The target was a nucleotidyl transferase AbiEii/AbiGii toxin family protein from Hyphomicrobiales.

Target sequence: MQTSSRPPDTSVTVLSARRTFWEKATALHAEAHRPAESPTPQYFSRHYYDLAMLLNTEGGKAAATDFDLLAQVAKHKTTFFRSGWSSYDTAKPGSLRLMPDEARIKDLRVDYRDTAPMMFDERPPTFDDILARIKEVQEAINK

Starting nanobody, numbered sequentially like the target: EVQLVESGGGVVQPGGSLRLSCVASRIIPDLDAVAWYRQTPGNQRDWLATILGRGFKLYADSVKGRFTVSRDNAKNTVYLQMNSLRPEDTALYYCRDQIRKYWGQGTLVTVSS

Co-folded model of the target and the binder:
Amino acid sequence: MQTSSRPPDTSVTVLSARRTFWEKATALHAEAHRPAESPTPQYFSRHYYDLAMLLNTEGGKAAATDFDLLAQVAKHKTTFFRSGWSSYDTAKPGSLRLMPDEARIKDLRVDYRDTAPMMFDERPPTFDDILARIKEVQEAINK
Amino acid sequence: EVQLVESGGGVVQPGGSLRLSCVASRIIPDLDAVAWYRQTPGNQRDWLATILGRGFKLYADSVKGRFTVSRDNAKNTVYLQMNSLRPEDTALYYCRDQIRKYWGQGTLVTVSS
């Protein structure tokens, strides 16, 4: 059943994009806390690309400073994720981790290069450009 | 007990400029995350721009290139510089502290010939 009292097309689209931004951002946060002995999942580099591209969209830009929505998404993920290392309770301004651990960047860059033919137009950003954008946002949120 | 106060609204001709100010009326250690919104009658508040921490800025497509958000930490004030104003920019403009969730009372901008 439809629960919205407003025209659903524009409002629903914005809310969906805003929630998607933080769902991906909190996945990056959890990944940043992955134990050193646990390997980076295959295809995980896509999530860095997706987050960076969402920052070019209206919904993603609006979402990036909606910390209420961040808190809602982090609380939801705490309920459904049983990992002791994902650290969703620290996914908030001041302690948000979007950047991968330094030791993982080489593997993620290779993963990104290997997946690029399936994802992109003619001139995709480099993985380092993606990380530079993500680092800028992380530093702004954490201050 | 912390309040935000907008000022700088007024009547301006199309193509004109205005600068809005958002001042914390009580001591806030910093205005770490401030956003500007606007609202026309019968519509939701539309997000326009945000300034974060070290000066990271985001803009809605409808105002990018025309509006600039900035901060003066010494005055605990955030500004919205609005250039090339159009009649559709007529609205009540609000600032919001995105961390503490306080809204200002709004300042009216009217763009009319």

All structures and outcomes here were computed, and none was measured experimentally.

Here's my read on the binder mutations P29→S and I99→E: probably a large loss in affinity, with no reliable pose. P29 in CDR1 had no consistent contact, while I99 in CDR3 lay against target F67. A carboxylate is a poor partner for an aromatic ring, although losing the proline may also have loosened CDR1.

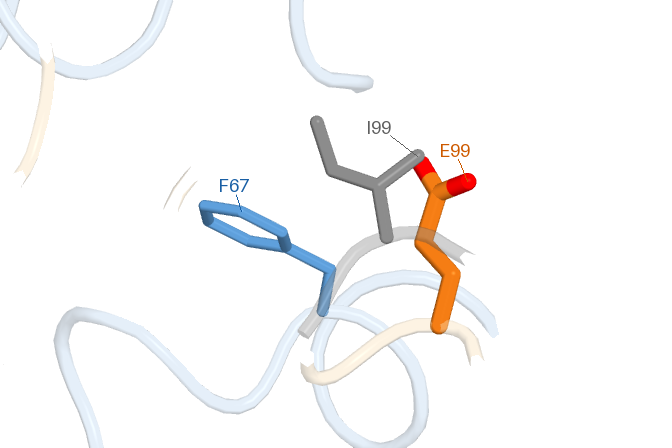
I99→E overlaid on the earlier pose beside target F67, with the old side chain gray, the new one orange and target residues blue. In every panel, a dashed line is a polar contact in that particular model; only those that persist from model to model count as bonds in the text.

Relative to the working design, R54→W in CDR2 made a much poorer predicted binder that could not be placed with confidence. R54 had only grazed target E139, so lost contacts explain little. The bulky indole may have been hard to accommodate.

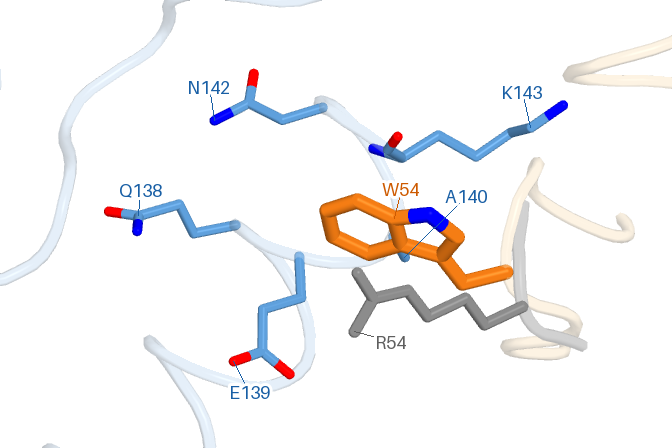
R54→W overlaid on the earlier pose near target E139, A140 and K143.

The CDR2 pair T50→H and F56→K was probably far looser, again without a dependable pose. T50 had hydrogen-bonded to target T65, and F56 had covered target R133, E136, V137 and A140. Either a ring crowding T65 or a charge on that partly hydrophobic helix face could have been responsible.

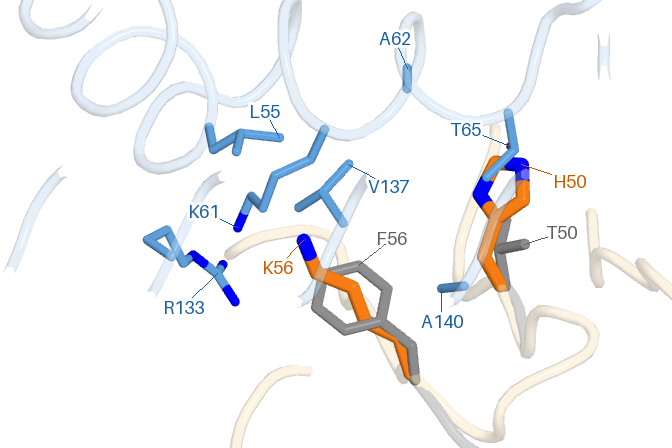
T50→H and F56→K overlaid on the earlier pose near target T65, R133, V137 and A140.

Following D32→K in CDR1, the target was predicted to be bound far better, and this became the working design. Surprisingly, the mutation removed a salt bridge with target K143, though the lysine still rested against that residue. Binder G53 gained a backbone hydrogen bond to target A140, while binder R54 came near the like charge of K143. Better seating of CDR2 may have helped, but the contacts don't fully explain the gain.

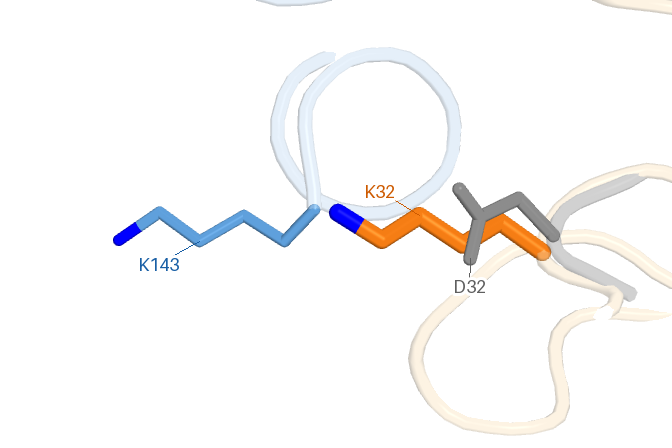
D32→K beside target K143.

The R96→K, Q98→M variant was modelled as engaging the target much less strongly, with no trustworthy pose. In CDR3, R96 had formed a salt bridge with target D68, while Q98 had hydrogen-bonded to the target's T65 backbone and touched F67. Lysine keeps the charge, but methionine cannot donate that hydrogen bond, making it my suspect in this pair.

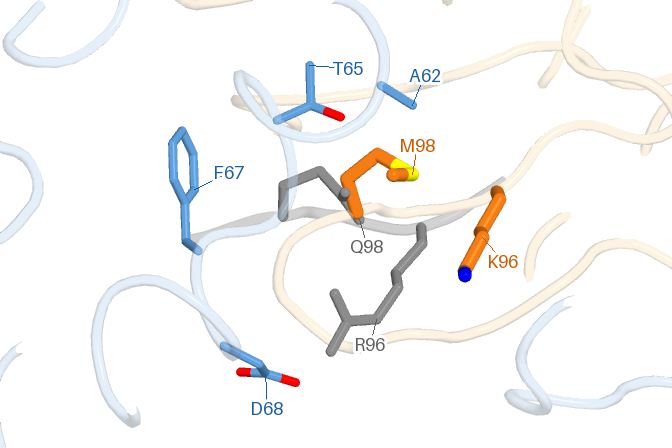
R96→K and Q98→M near target T65, F67 and D68.

The computed effect of T50→F with L52→K was a sharp drop in engagement, and the placement became uncertain. Phenylalanine removed the hydroxyl available to target T65, and lysine put a charge where leucine had met target A140. Both look unfavorable, and their effects can't be separated.

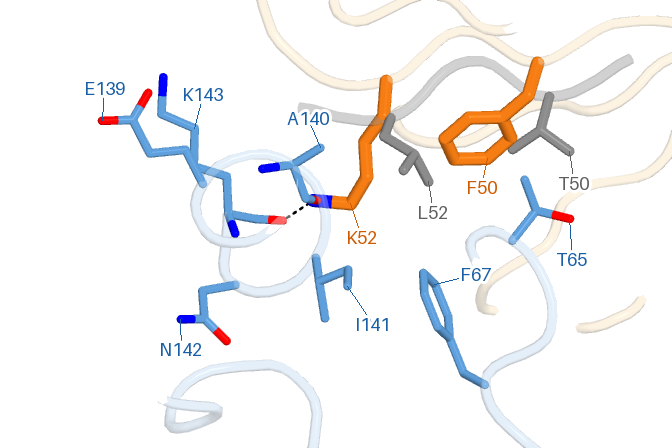
T50→F and L52→K near target T65, F67, A140 and I141.

My read on L52→F with L58→F in CDR2 was a probable gain in affinity, and both were carried forward. Where L52 had touched only target A140, F52 also reached T65 and I141. Binder F58 lay against target K61, as the leucine had. The wider nonpolar coverage at position 52 plausibly outweighed the loss of three binder-to-target contacts: K32 with K143, G53 with A140, and F56 with R133.

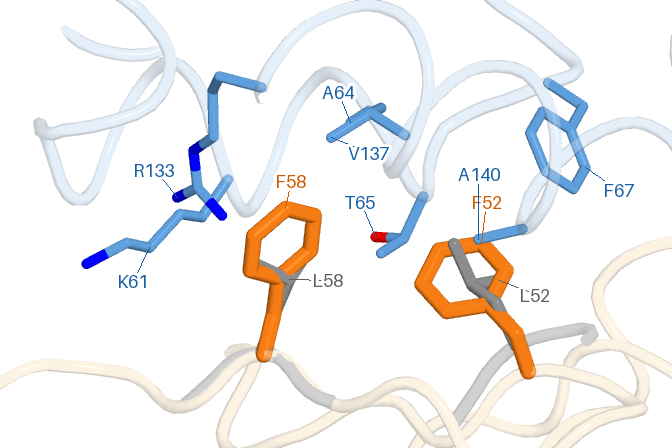
L52→F and L58→F near target K61, T65 and A140.

A33→I in CDR1 gave an essentially equivalent predicted binder and was not kept. Alanine already touched target F67, and isoleucine added I141. Binder F52 was covering I141 already, so the extra contact may have had little to offer.

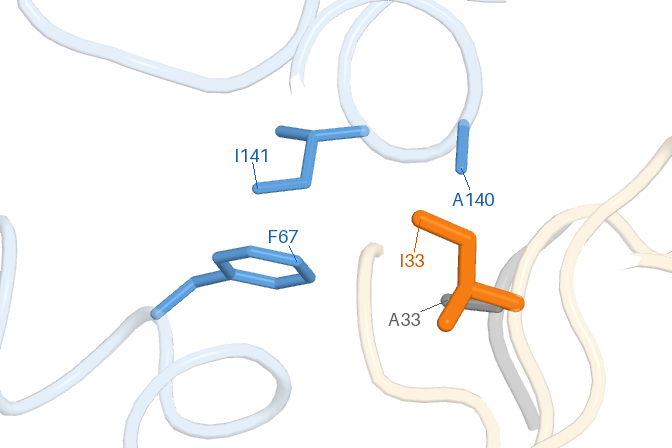
A33→I near target F67, A140 and I141.

Combining R54→G, F56→W and Y59→F in CDR2 probably loosened binding a great deal. Glycine gave up most of the arginine's contact with target K143, tryptophan added target R133 to the patch F56 had covered, and binder position 59 still only brushed target K61. The pose moved: binder F58 picked up target L55 and A64, and binder Q98 leaned on target T65, but binder F52 lost T65. The new contacts may have reflected displacement more than a better fit.

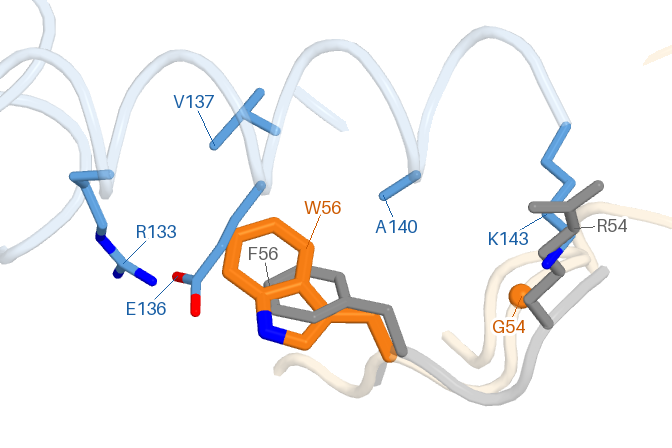
R54→G and F56→W near target R133, V137, A140 and K143.

After K32→W and R96→K, the target was expected to be bound less well. K32 had only just reached target K143, and tryptophan found no lasting partner. K96 preserved the salt bridge to target D68. Elsewhere, binder Q98 gained contact with target T65, and binder R54 no longer had its charge near K143. These changes don't clearly explain the decline.

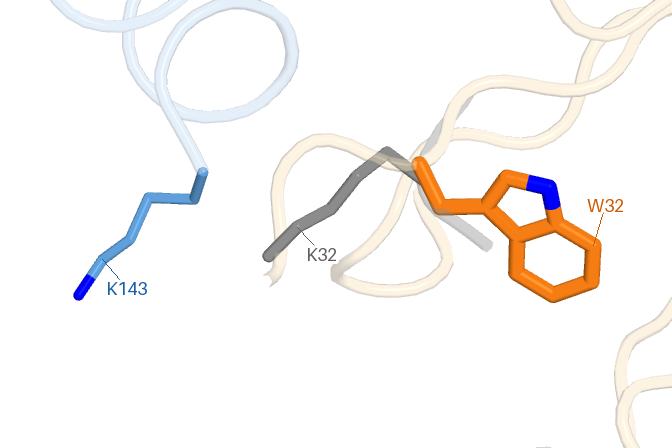
K32→W beside target K143.

The D30→R variant engaged the target about as strongly as the working design in the prediction, and was set aside. Neither side chain at this CDR1 position contacted the target consistently, which likely explains why reversing the charge mattered so little.

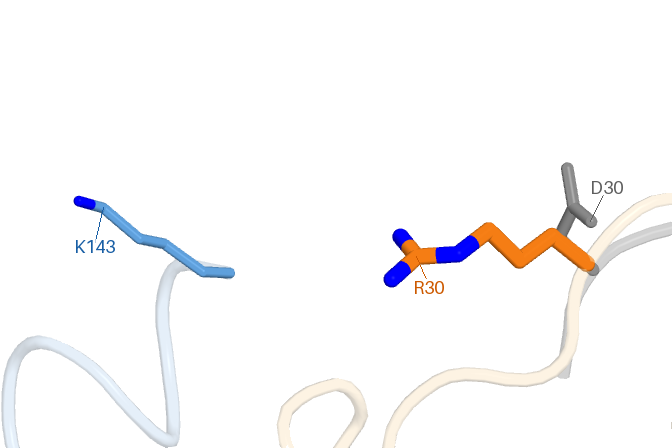
D30→R with target K143.

The computed effect of G53→L, R54→T and F56→L was improved engagement, and all three joined the working design. L53 reached target K143, with which glycine had made no stable contact. T54 touched target A140 and K143 without the arginine's like charge, L56 kept target E136, V137 and A140 covered, and binder K32 settled back against K143. Relieved repulsion and closer packing around the helix end are plausible reasons, though no single mutation can take the credit.

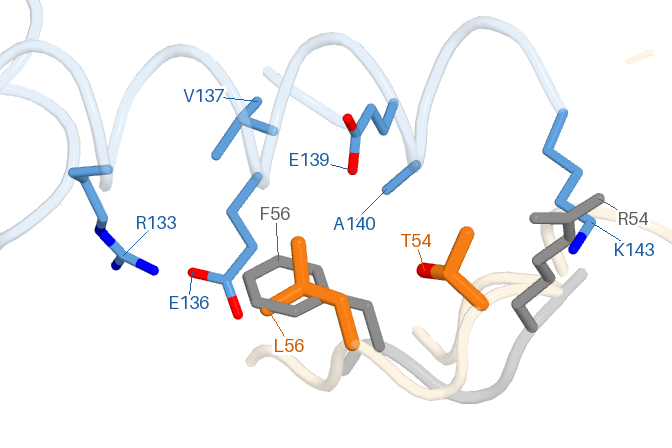
R54→T and F56→L near target E136, V137, A140 and K143.

I read T54→S with F58→N as a probable large loss in affinity. Serine, one methyl group smaller, held target A140 but lost K143. Asparagine still met target K61, but offers far less nonpolar surface to a lysine's hydrocarbon stem. Thinner packing at one or both sites probably outweighed a new hydrogen bond from binder Q98 to target T65.

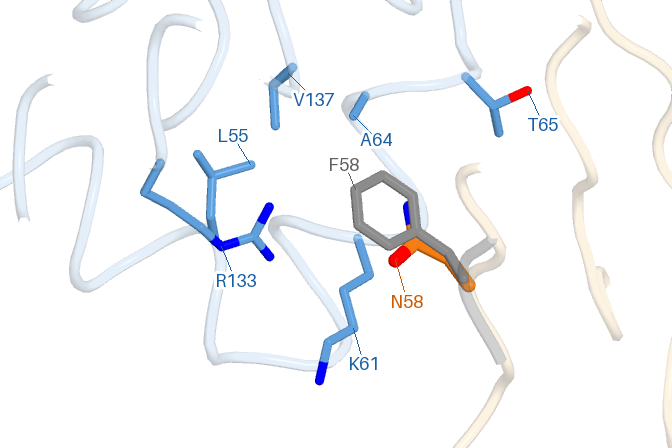
F58→N near target K61, A64 and T65.

F58→Y with I99→L made a comparable predicted binder, so the working design stayed. Tyrosine kept target K61 and added V137, while leucine touched target F67 and P93 just as isoleucine had. Binder A33 gained target F67, and binder F52 lost target I141. Both mutations preserved the side chain's general character, which may be why they were tolerated.

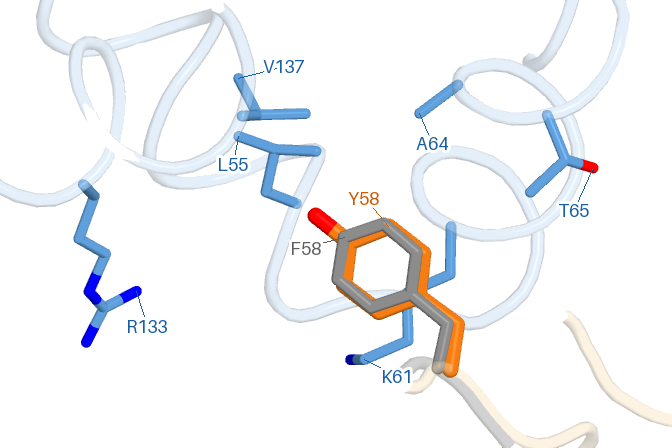
F58→Y near target K61 and V137.

L56→A came out as probably looser than the working design. Leucine had spanned target E136, V137 and A140, whereas alanine scarcely reached A140. Binder F52 and F58 gained contacts with target F67 and T65 respectively, but these apparently did not make up for the uncovered helix face.

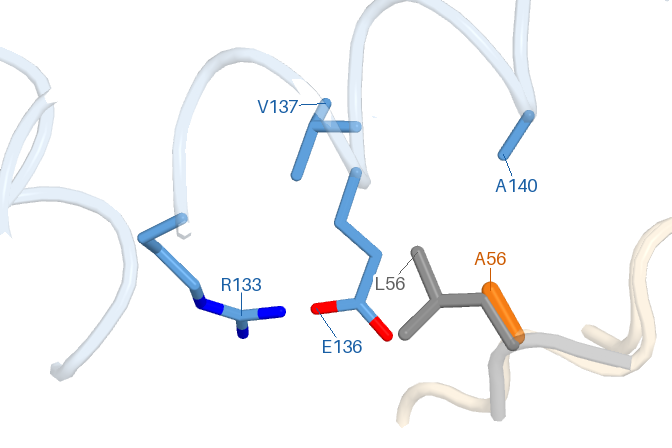
L56→A near target E136, V137 and A140.

Following R96→S, the target was predicted to be bound about as well as before, and the mutation was not adopted. The salt bridge to target D68 disappeared, along with binder Q98's hydrogen bond to target T65 and binder K101's packing on D68. K101 kept its own salt bridge to D68, which may have made R96 dispensable. The result also softens my earlier suspicion about Q98's hydrogen bond.

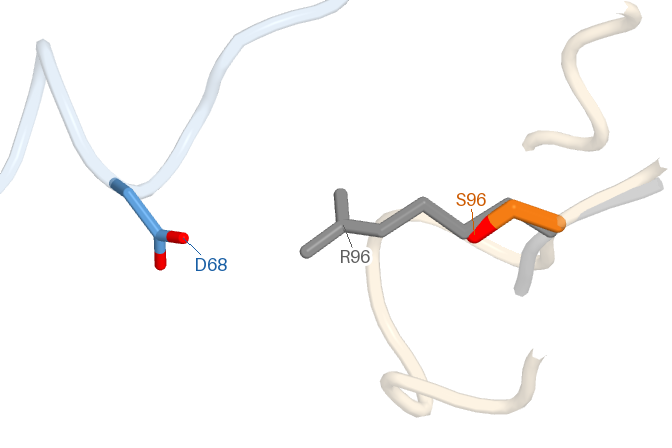
R96→S beside target D68.

The F52→V, K101→N variant was modelled as engaging the target far less strongly, and yielded no convincing pose. F52 had bridged target T65, A140 and I141, a long reach for valine, and asparagine lacks the charge that K101 in CDR3 had paired with target D68. Either loss could have been decisive.

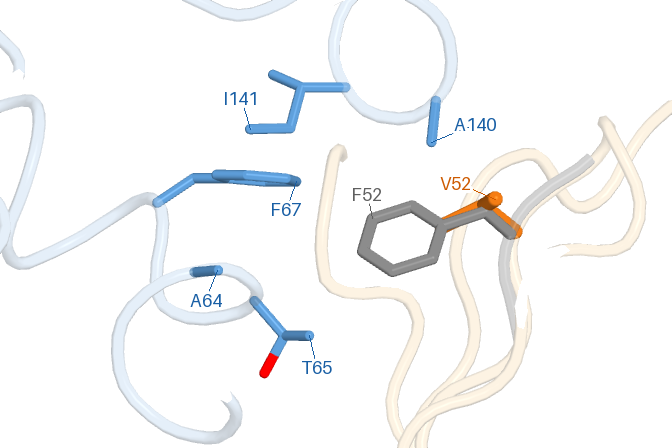
F52→V overlaid on the earlier pose near target T65, A140 and I141.

The best design overall carried D32→K, L52→F, G53→L, R54→T, F56→L and L58→F. It had a confidently modelled interface and was predicted to bind far better than the starting nanobody.

Its sequence: EVQLVESGGGVVQPGGSLRLSCVASRIIPDLKAVAWYRQTPGNQRDWLATIFLTGLKFYADSVKGRFTVSRDNAKNTVYLQMNSLRPEDTALYYCRDQIRKYWGQGTLVTVSS

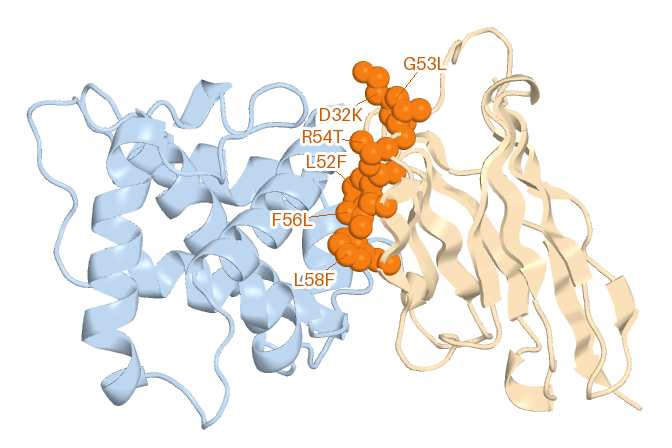
The final complex, with the target pale blue, the binder pale orange and side chains that differ from the start as orange spheres.

For this target, the predictions favored a largely nonpolar CDR2 lying across two helices. On the binder, that meant phenylalanine at 52 against target T65, A140 and I141, a leucine-sized side chain at 56 over target E136, V137 and A140, and an aromatic at 58 along target K61. Around target K143, they favored binder L53 and T54, and lysine over aspartate at 32.

The best design also retained binder T50 hydrogen-bonding to target T65, Q98 and an aliphatic residue at 99 against target F67, and K101 paired with target D68, although these were only ever changed alongside other mutations. Binder framework residues W47 and D61, which met target K61 and A62, and target E58, respectively, were never varied. Binder positions 30, 33 and 96 each tolerated a substitution.

The clearest things to avoid were tryptophan at binder position 54 and alanine at 56. With less certainty, since they came in combinations, the predictions also disfavored rings at 50, charges at 52, 56 or 99, and smaller side chains at 52, 54 or 58.